# Editing a minibinder against a *Fusarium oxysporum* protein

The target was an inhibitor I9 domain-containing protein from *Fusarium oxysporum*.

Target sequence: MDATKQIHLIAEGNNRPSSRQNLCVFIRLKAGAPARAHSSYAIRTLIQEKLSAVSNKIRQVFQARSGWAVLTADSETGDFLVEKQAEWAAELGATTVETNK

Starting binder sequence: SLRRILKMLKKLLKELEVASDKELEKLIKKLIRIINKIIKANNGKDKEMEKYWNQYIEGLKNADKFTPAEIYNLLRAIIMFLIEDVEEILAQ

Modelled complex:
């Protein structure tokens, strides 16, 4: 298997586009949504429980006045969270889930 | 003043858009200074907002373990949240 060689080629191709890709998923919440009172850990845990495939891909979860922001390790994870939002976002009381603010 | 701080935030966002990976640590330090100016200008008036601003500072201080792409996205998200916060305060 030539994995080391392919990893090197991928890394060279990613230098410019990856630094400008959207890695954050923005979760806007209804007024009074229960998730406004959650901890960052609770938000991360709920997402990971609903979508086991994103375990180890959530880098940070932090709160904003509008809701929550989720920093992902790669754009594919962010896109997956948006694609699968029906499986997790309604429990948070989310009004929008998107990768572009 | 908050209007000057808003101009500083918008300028920092533009600086981030053209920053090299080597410049990201400098921009983290600049943003922390701006957040501290916001906290000082708020002067204890809104404890809820101050909670979010302090969380941003803590997130930025812990960013040294992140990749440049992650740091770029963290900076961009926080700057945009702060612009929204300051614009909201100025609209009052």

All structures and binding effects were predicted by computation, and none was measured experimentally.

## Design 1

Editing binder glutamate 17 to aspartate left predicted affinity essentially unchanged. The glutamate, in helix 1, had only grazed target Arg20, and the shorter acid made no lasting contact. The starting binder remained the incumbent, the best design so far and the basis for the next edit.

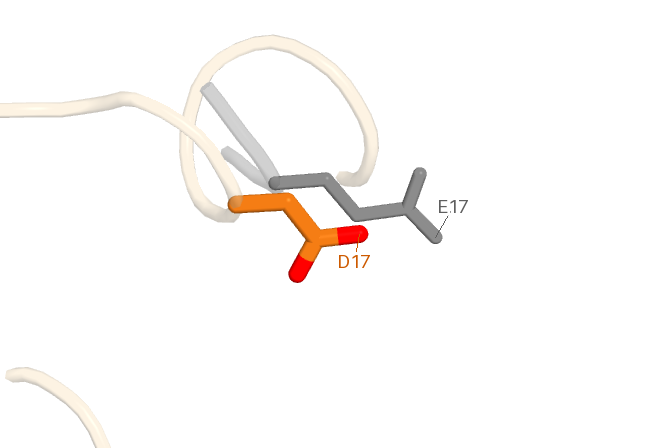
Glutamate 17 to aspartate, with the old side chain gray and the new one orange; target residues, otherwise blue, are too distant to appear. Here and below, any dashes link polar atoms that lie close in one sampled model; a bond that most other predictions lack is treated as absent in the text.

## Design 2

Changing methionine 80 to arginine was computed to be neutral and was not kept. In helix 4, the methionine had rested against target Lys101, whereas arginine only brushed that residue and Asn100. The original contact apparently contributed little.

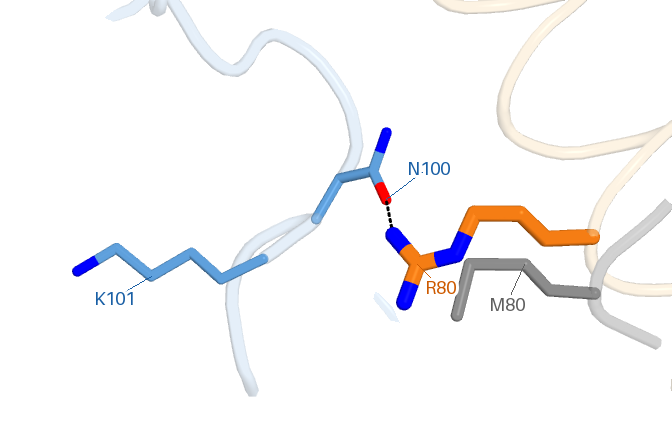
Methionine 80 to arginine, beside target Asn100 and Lys101.

## Design 3

With tyrosine 72 to phenylalanine, predicted affinity rose, giving a new incumbent. Both rings lay against target Arg20, so this helix 4 contact did not need the hydroxyl. Binder Arg76 gained a hydrogen bond to target Asn22, suggesting an indirect benefit.

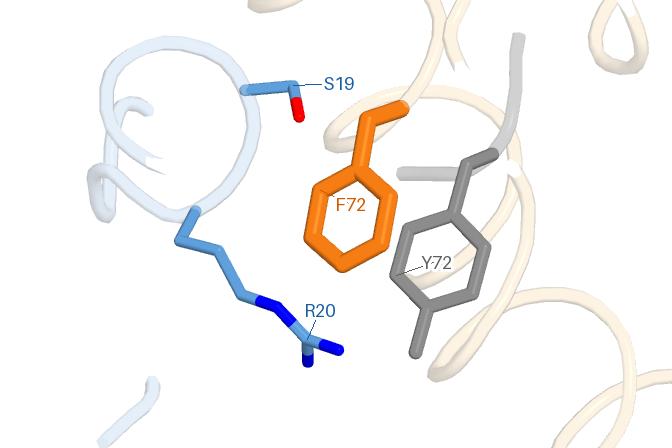
Tyrosine 72 to phenylalanine, beside target Ser19 and Arg20.

## Design 4

Together, tyrosine 52 to methionine, alanine 69 to aspartate and phenylalanine 81 to aspartate were predicted to destabilize the complex and were discarded. Binder Met52 retained contact with target Gln63, and Asp69 formed a salt bridge with target Arg20. However, Phe81 in helix 4 had covered a hydrophobic patch of target Phe26, Phe62, Ala64 and Ala69. Aspartate abandoned most of it, probably outweighing its new hydrogen bond to the backbone of target Arg65.

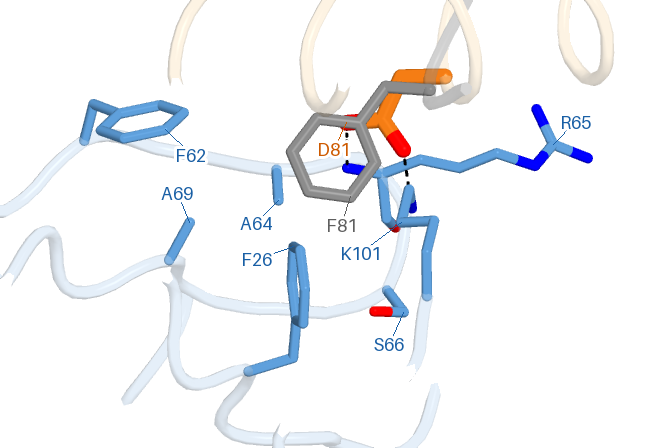
Phenylalanine 81 to aspartate, with target Phe26, Phe62, Ala64, Arg65 and Ala69.

## Design 5

Predicted affinity fell sharply with phenylalanine 81 to valine, and the incumbent stood. Of the target's hydrophobic patch, valine reached only Ala64. This single edit suggested that nonpolar character was insufficient without the reach of a large ring.

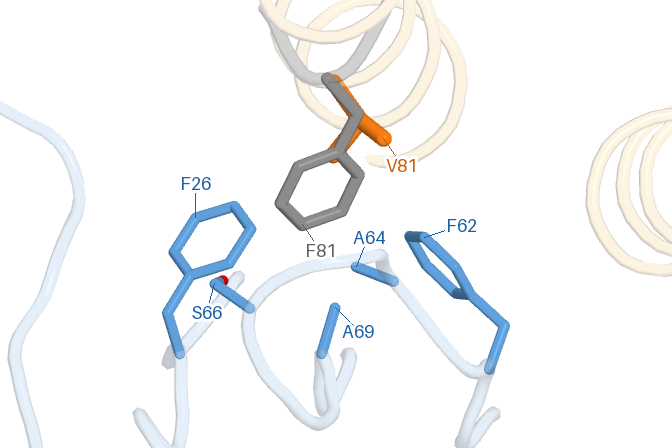
Phenylalanine 81 to valine, with target Phe26, Phe62, Ala64 and Ala69.

## Design 6

The combination of phenylalanine 66 to aspartate, alanine 69 to methionine and asparagine 73 to aspartate was computed to be strongly unfavorable and was dropped. In the incumbent, loop residue Phe66 touched target Arg59, Gln60 and Leu71, while Asn73 in helix 4 hydrogen-bonded to the target backbone at Gln21 and Leu23. Aspartate offers neither a ring nor an amide donor, but the edited binder could not be placed reliably, so the cause remained uncertain.

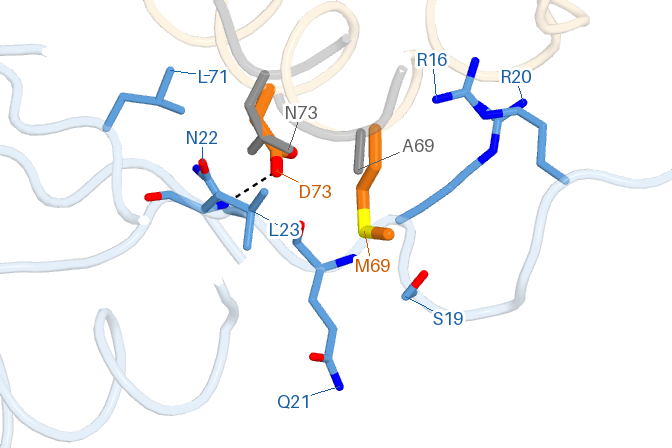
Asparagine 73 to aspartate and alanine 69 to methionine, near target Arg20, Gln21, Asn22 and Leu23.

## Design 7

Lysine 22 to leucine, phenylalanine 66 to leucine and glutamate 84 to phenylalanine made predicted affinity fall steeply, and none was retained. Binder Leu22 scarcely reached the target. Leu66 still met target Leu71 but lost Arg59 and Gln60, and Phe84 replaced a salt bridge to target Arg28 with simple packing. Binder Phe81 also lost part of its patch, so several losses may have added up.

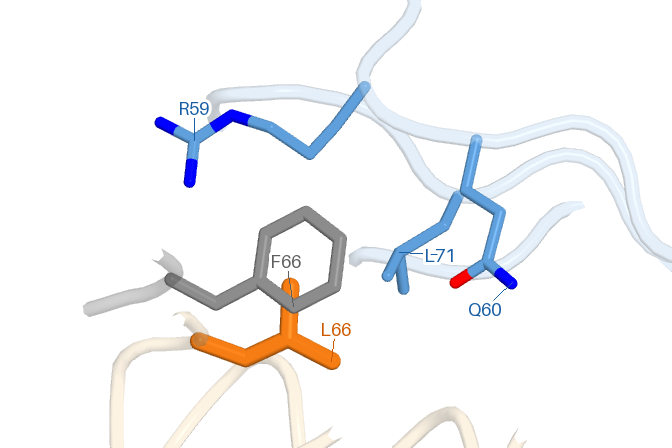
Phenylalanine 66 to leucine, beside target Arg59, Gln60 and Leu71.

## Design 8

Pairing tyrosine 52 to glutamine with glutamate 70 to glutamine was computed to be unfavorable, leaving the incumbent in place. Binder Gln52 still touched target Gln63. Gln70 gained a hydrogen bond to the backbone of target Ala73 but, being neutral, gave up the salt bridge to target Arg59. That loss was a plausible cause, although the bridge between binder Glu84 and target Arg28 also disappeared.

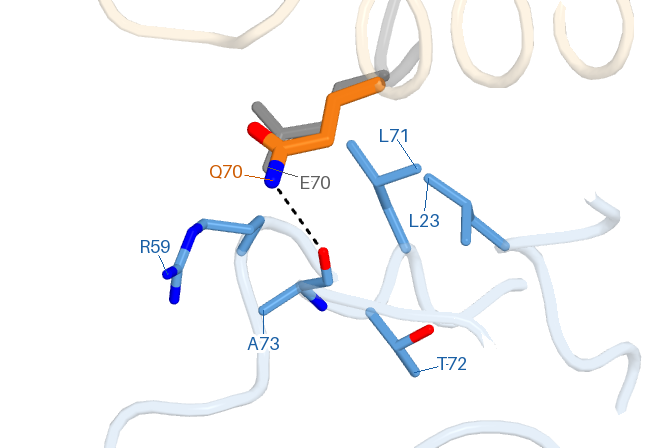
Glutamate 70 to glutamine, with target Leu23, Arg59 and Ala73.

## Design 9

Glutamate 17 to phenylalanine, leucine 74 to threonine and alanine 77 to leucine were predicted to destabilize the complex and were set aside. Position 17 lost a backbone hydrogen bond to target Arg16, while Thr74 gained a hydrogen bond to target Gln60. Leu77 added target Cys24 to its contacts with Phe26 and Phe62, but binder Phe81 lost touch with target Phe62. The bulkier leucine may have crowded this neighbor, one helical turn away.

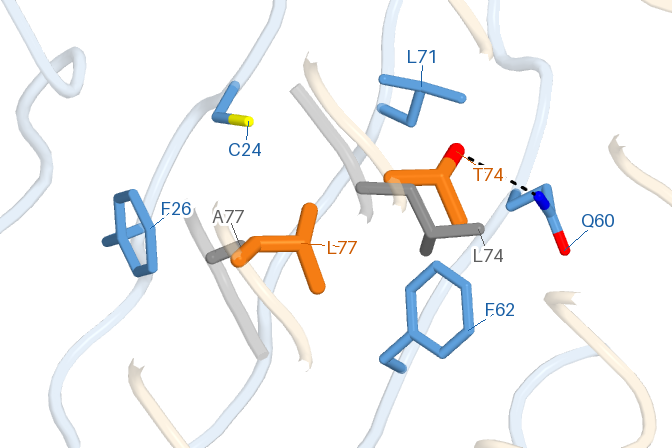
Alanine 77 to leucine and leucine 74 to threonine, with target Cys24, Phe26, Gln60 and Phe62.

## Design 10

A large fall in predicted affinity followed glutamate 17 to aspartate, phenylalanine 81 to serine and glutamate 88 to aspartate, so the incumbent stayed. Binder Asp88 formed a salt bridge with target Arg65, but Asp17 lost the backbone bond to target Arg16, and small, polar Ser81 left the hydrophobic patch almost bare. Given design 5, the missing ring was the likeliest cause.

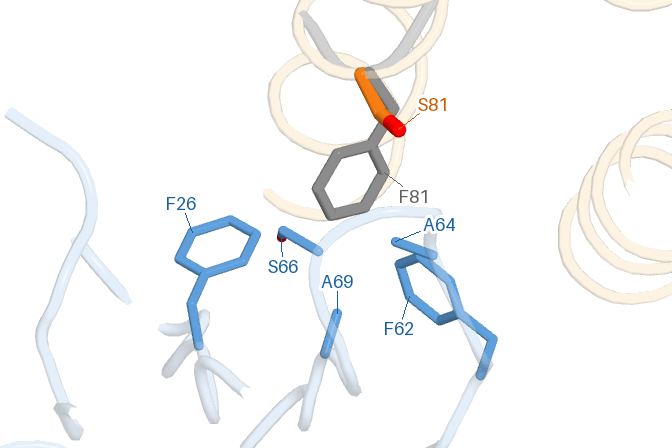
Phenylalanine 81 to serine, with target Phe26, Phe62, Ala64 and Ala69.

## Design 11

Alanine 69 to aspartate and leucine 74 to methionine were predicted to stabilize the complex, and both entered the incumbent. The binder's alanine had only skimmed target Ser19 and Leu23, whereas Asp69 paired its charge with Arg20 in the same target loop. Flexible Met74 met target Leu71 instead of Phe62. The salt bridge, also seen in design 4, offered an attractive explanation, but neither edit was tested alone.

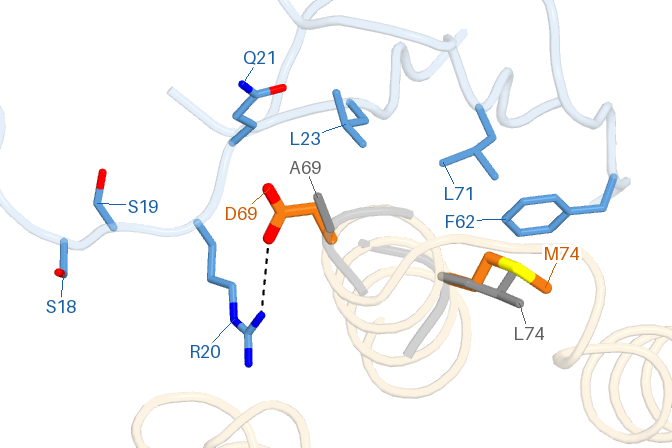
Alanine 69 to aspartate and leucine 74 to methionine, with target Arg20, Phe62 and Leu71.

## Design 12

Valine 18 to arginine with phenylalanine 81 to aspartate was computed to be highly unfavorable and was not adopted. Binder position 18 made no persistent contact in either form. Asp81 again bonded to the backbone of target Arg65 while losing target Phe26, Phe62 and Ala69. A carboxylate is costly to strip of water and probably suited this nonpolar surface poorly.

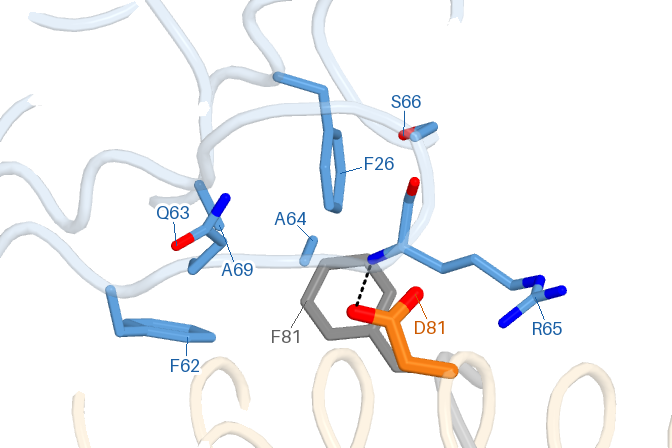
Phenylalanine 81 to aspartate, near target Phe26, Phe62, Ala64, Arg65 and Ala69.

## Design 13

Predicted affinity fell greatly with glutamate 70 to aspartate, asparagine 73 to serine and glutamate 88 to aspartate, and all were discarded. Both shortened acids kept their salt bridges but lost some packing. Binder Ser73 bonded to the backbone of target Leu23 but no longer to Gln21, and binder Tyr56 and Lys65 also lost hydrogen bonds. Side-chain length thus seemed to matter even when charge was preserved.

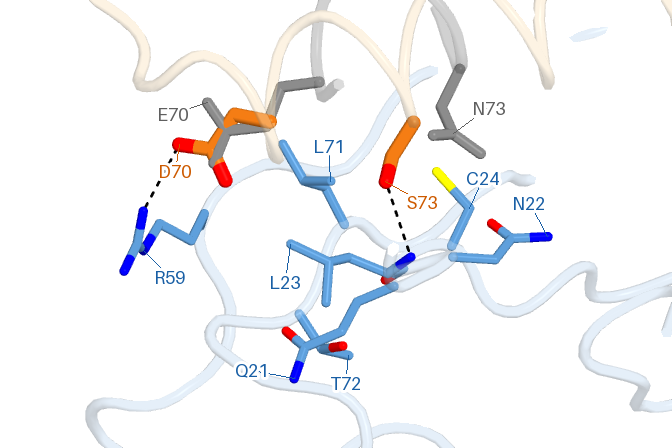
Asparagine 73 to serine and glutamate 70 to aspartate, with target Gln21, Leu23, Arg59 and Leu71.

## Design 14

Tyrosine 52 to methionine, glycine 59 to leucine and leucine 75 to methionine were computed to be favorable, and all passed into the incumbent. In helix 3, Met52 preserved the contacts with target Gln63, Ala64 and Arg65, while Leu59 reached target Gln60 and Phe62, which glycine had not engaged. Binder Met75 had no stable target partner, but Met74 gained target Phe62. Fuller burial of that ring may have explained the joint result.

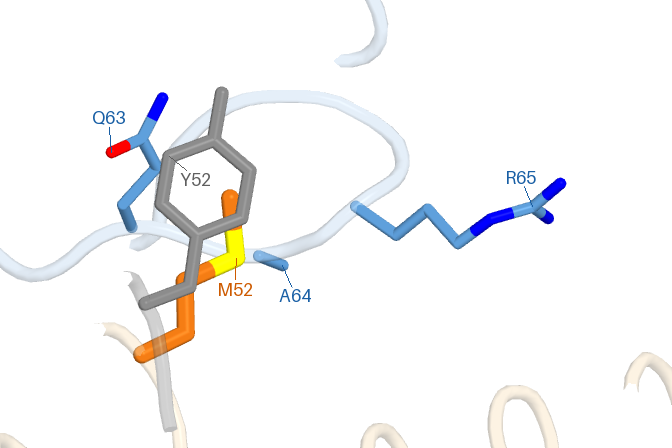
Tyrosine 52 to methionine, beside target Gln63, Ala64 and Arg65.

## Design 15

Leucine 59 to isoleucine, phenylalanine 72 to tyrosine and glutamate 88 to aspartate left predicted affinity about level, and the incumbent held. Each conservative replacement kept its target partners. Binder Arg76 lost its bond to target Asn22, mirroring design 3, and the contacts did not explain why restoring tyrosine carried no net cost here.

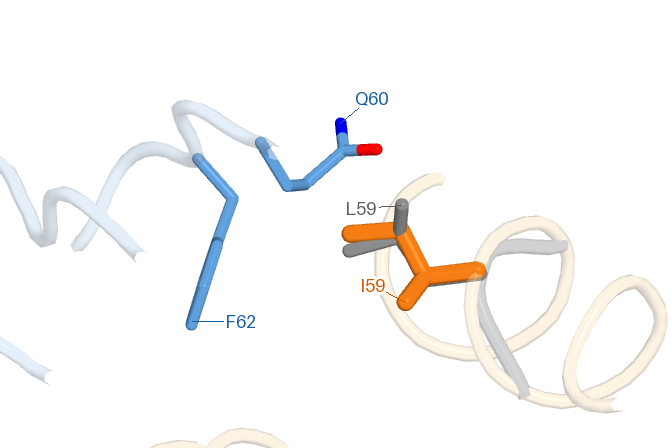
Leucine 59 to isoleucine, beside target Gln60 and Phe62.

## Design 16

No clear change in predicted affinity came from phenylalanine 66 to tyrosine, phenylalanine 81 to tyrosine and glutamate 88 to arginine, so none was kept. Binder Tyr81 covered the same patch as phenylalanine, and Tyr66 added a hydrogen bond to target Gln60. Arg88 put a like charge beside target Arg65, suggesting that the former salt bridge was dispensable or that its loss was offset.

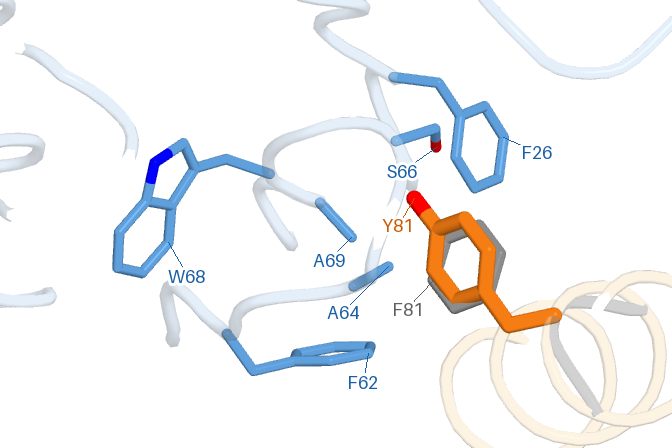
Phenylalanine 81 to tyrosine, with the old binder superimposed on the new pose, near target Phe26, Phe62, Ala64 and Ala69.

## Design 17

Asparagine 73 to glycine, methionine 80 to tyrosine and glutamate 84 to methionine were predicted to destabilize the complex severely and were rejected. Binder Tyr80 reached target Phe26, and position 84 remained marginal. Gly73 lost the hydrogen bonds to the target backbone at Gln21 and Leu23. That loss, perhaps compounded by glycine's tendency to loosen helices, was the most plausible cause.

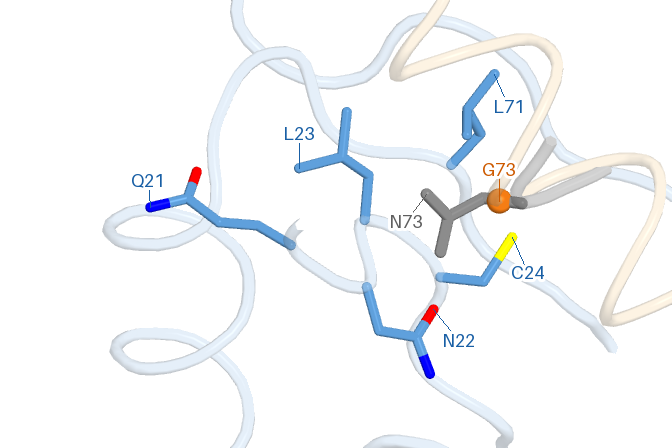
Asparagine 73 to glycine, with target Gln21, Asn22 and Leu23.

## Design 18

Editing leucine 24 to methionine was computed to be neutral, and the incumbent was retained. Both side chains, in helix 2, made only glancing contact with target Arg20.

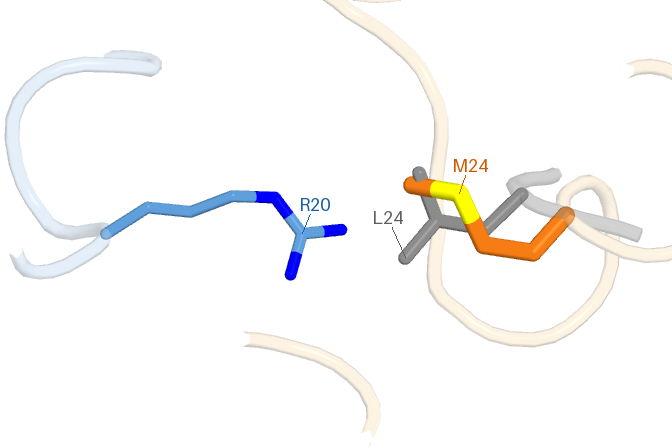
Leucine 24 to methionine, near target Arg20.

## What the predictions favored

The best binder was design 14, with predicted affinity far above that of the start and a confidently modelled interface. It carried tyrosine 52 to methionine, glycine 59 to leucine, alanine 69 to aspartate, tyrosine 72 to phenylalanine, leucine 74 to methionine and leucine 75 to methionine.

Final binder sequence: SLRRILKMLKKLLKELEVASDKELEKLIKKLIRIINKIIKANNGKDKEMEKMWNQYIELLKNADKFTPDEIFNMMRAIIMFLIEDVEEILAQ

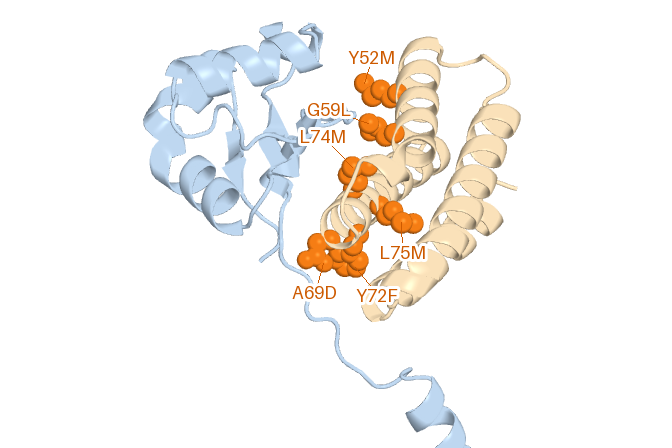
The final complex, with the target pale blue, the binder pale orange and side chains that differ from the start as orange spheres.

Most clearly, the predictions favored an aromatic ring at binder position 81, spanning target Phe26, Phe62, Ala64 and Ala69. Nearby, they favored a small residue at 77, methionine at 74, leucine or isoleucine at 59 and a ring at 66, together covering the target's strands around Phe62 and Leu71. Methionine or tyrosine served at 52. These supporting preferences were inferred from combined edits and were less certain.

Among the polar contacts, the favored binder offered Asn73 to the backbone of target Gln21 and Leu23, Glu70 to target Arg59, and Asp69 to target Arg20, with binder Phe72 alongside. Positions 24, 80 and 88 tolerated some variation. The predictions argued against small or acidic residues at 81 and, more tentatively, against replacing Asn73, shortening or neutralizing Glu70, removing the ring at 66 or enlarging Ala77.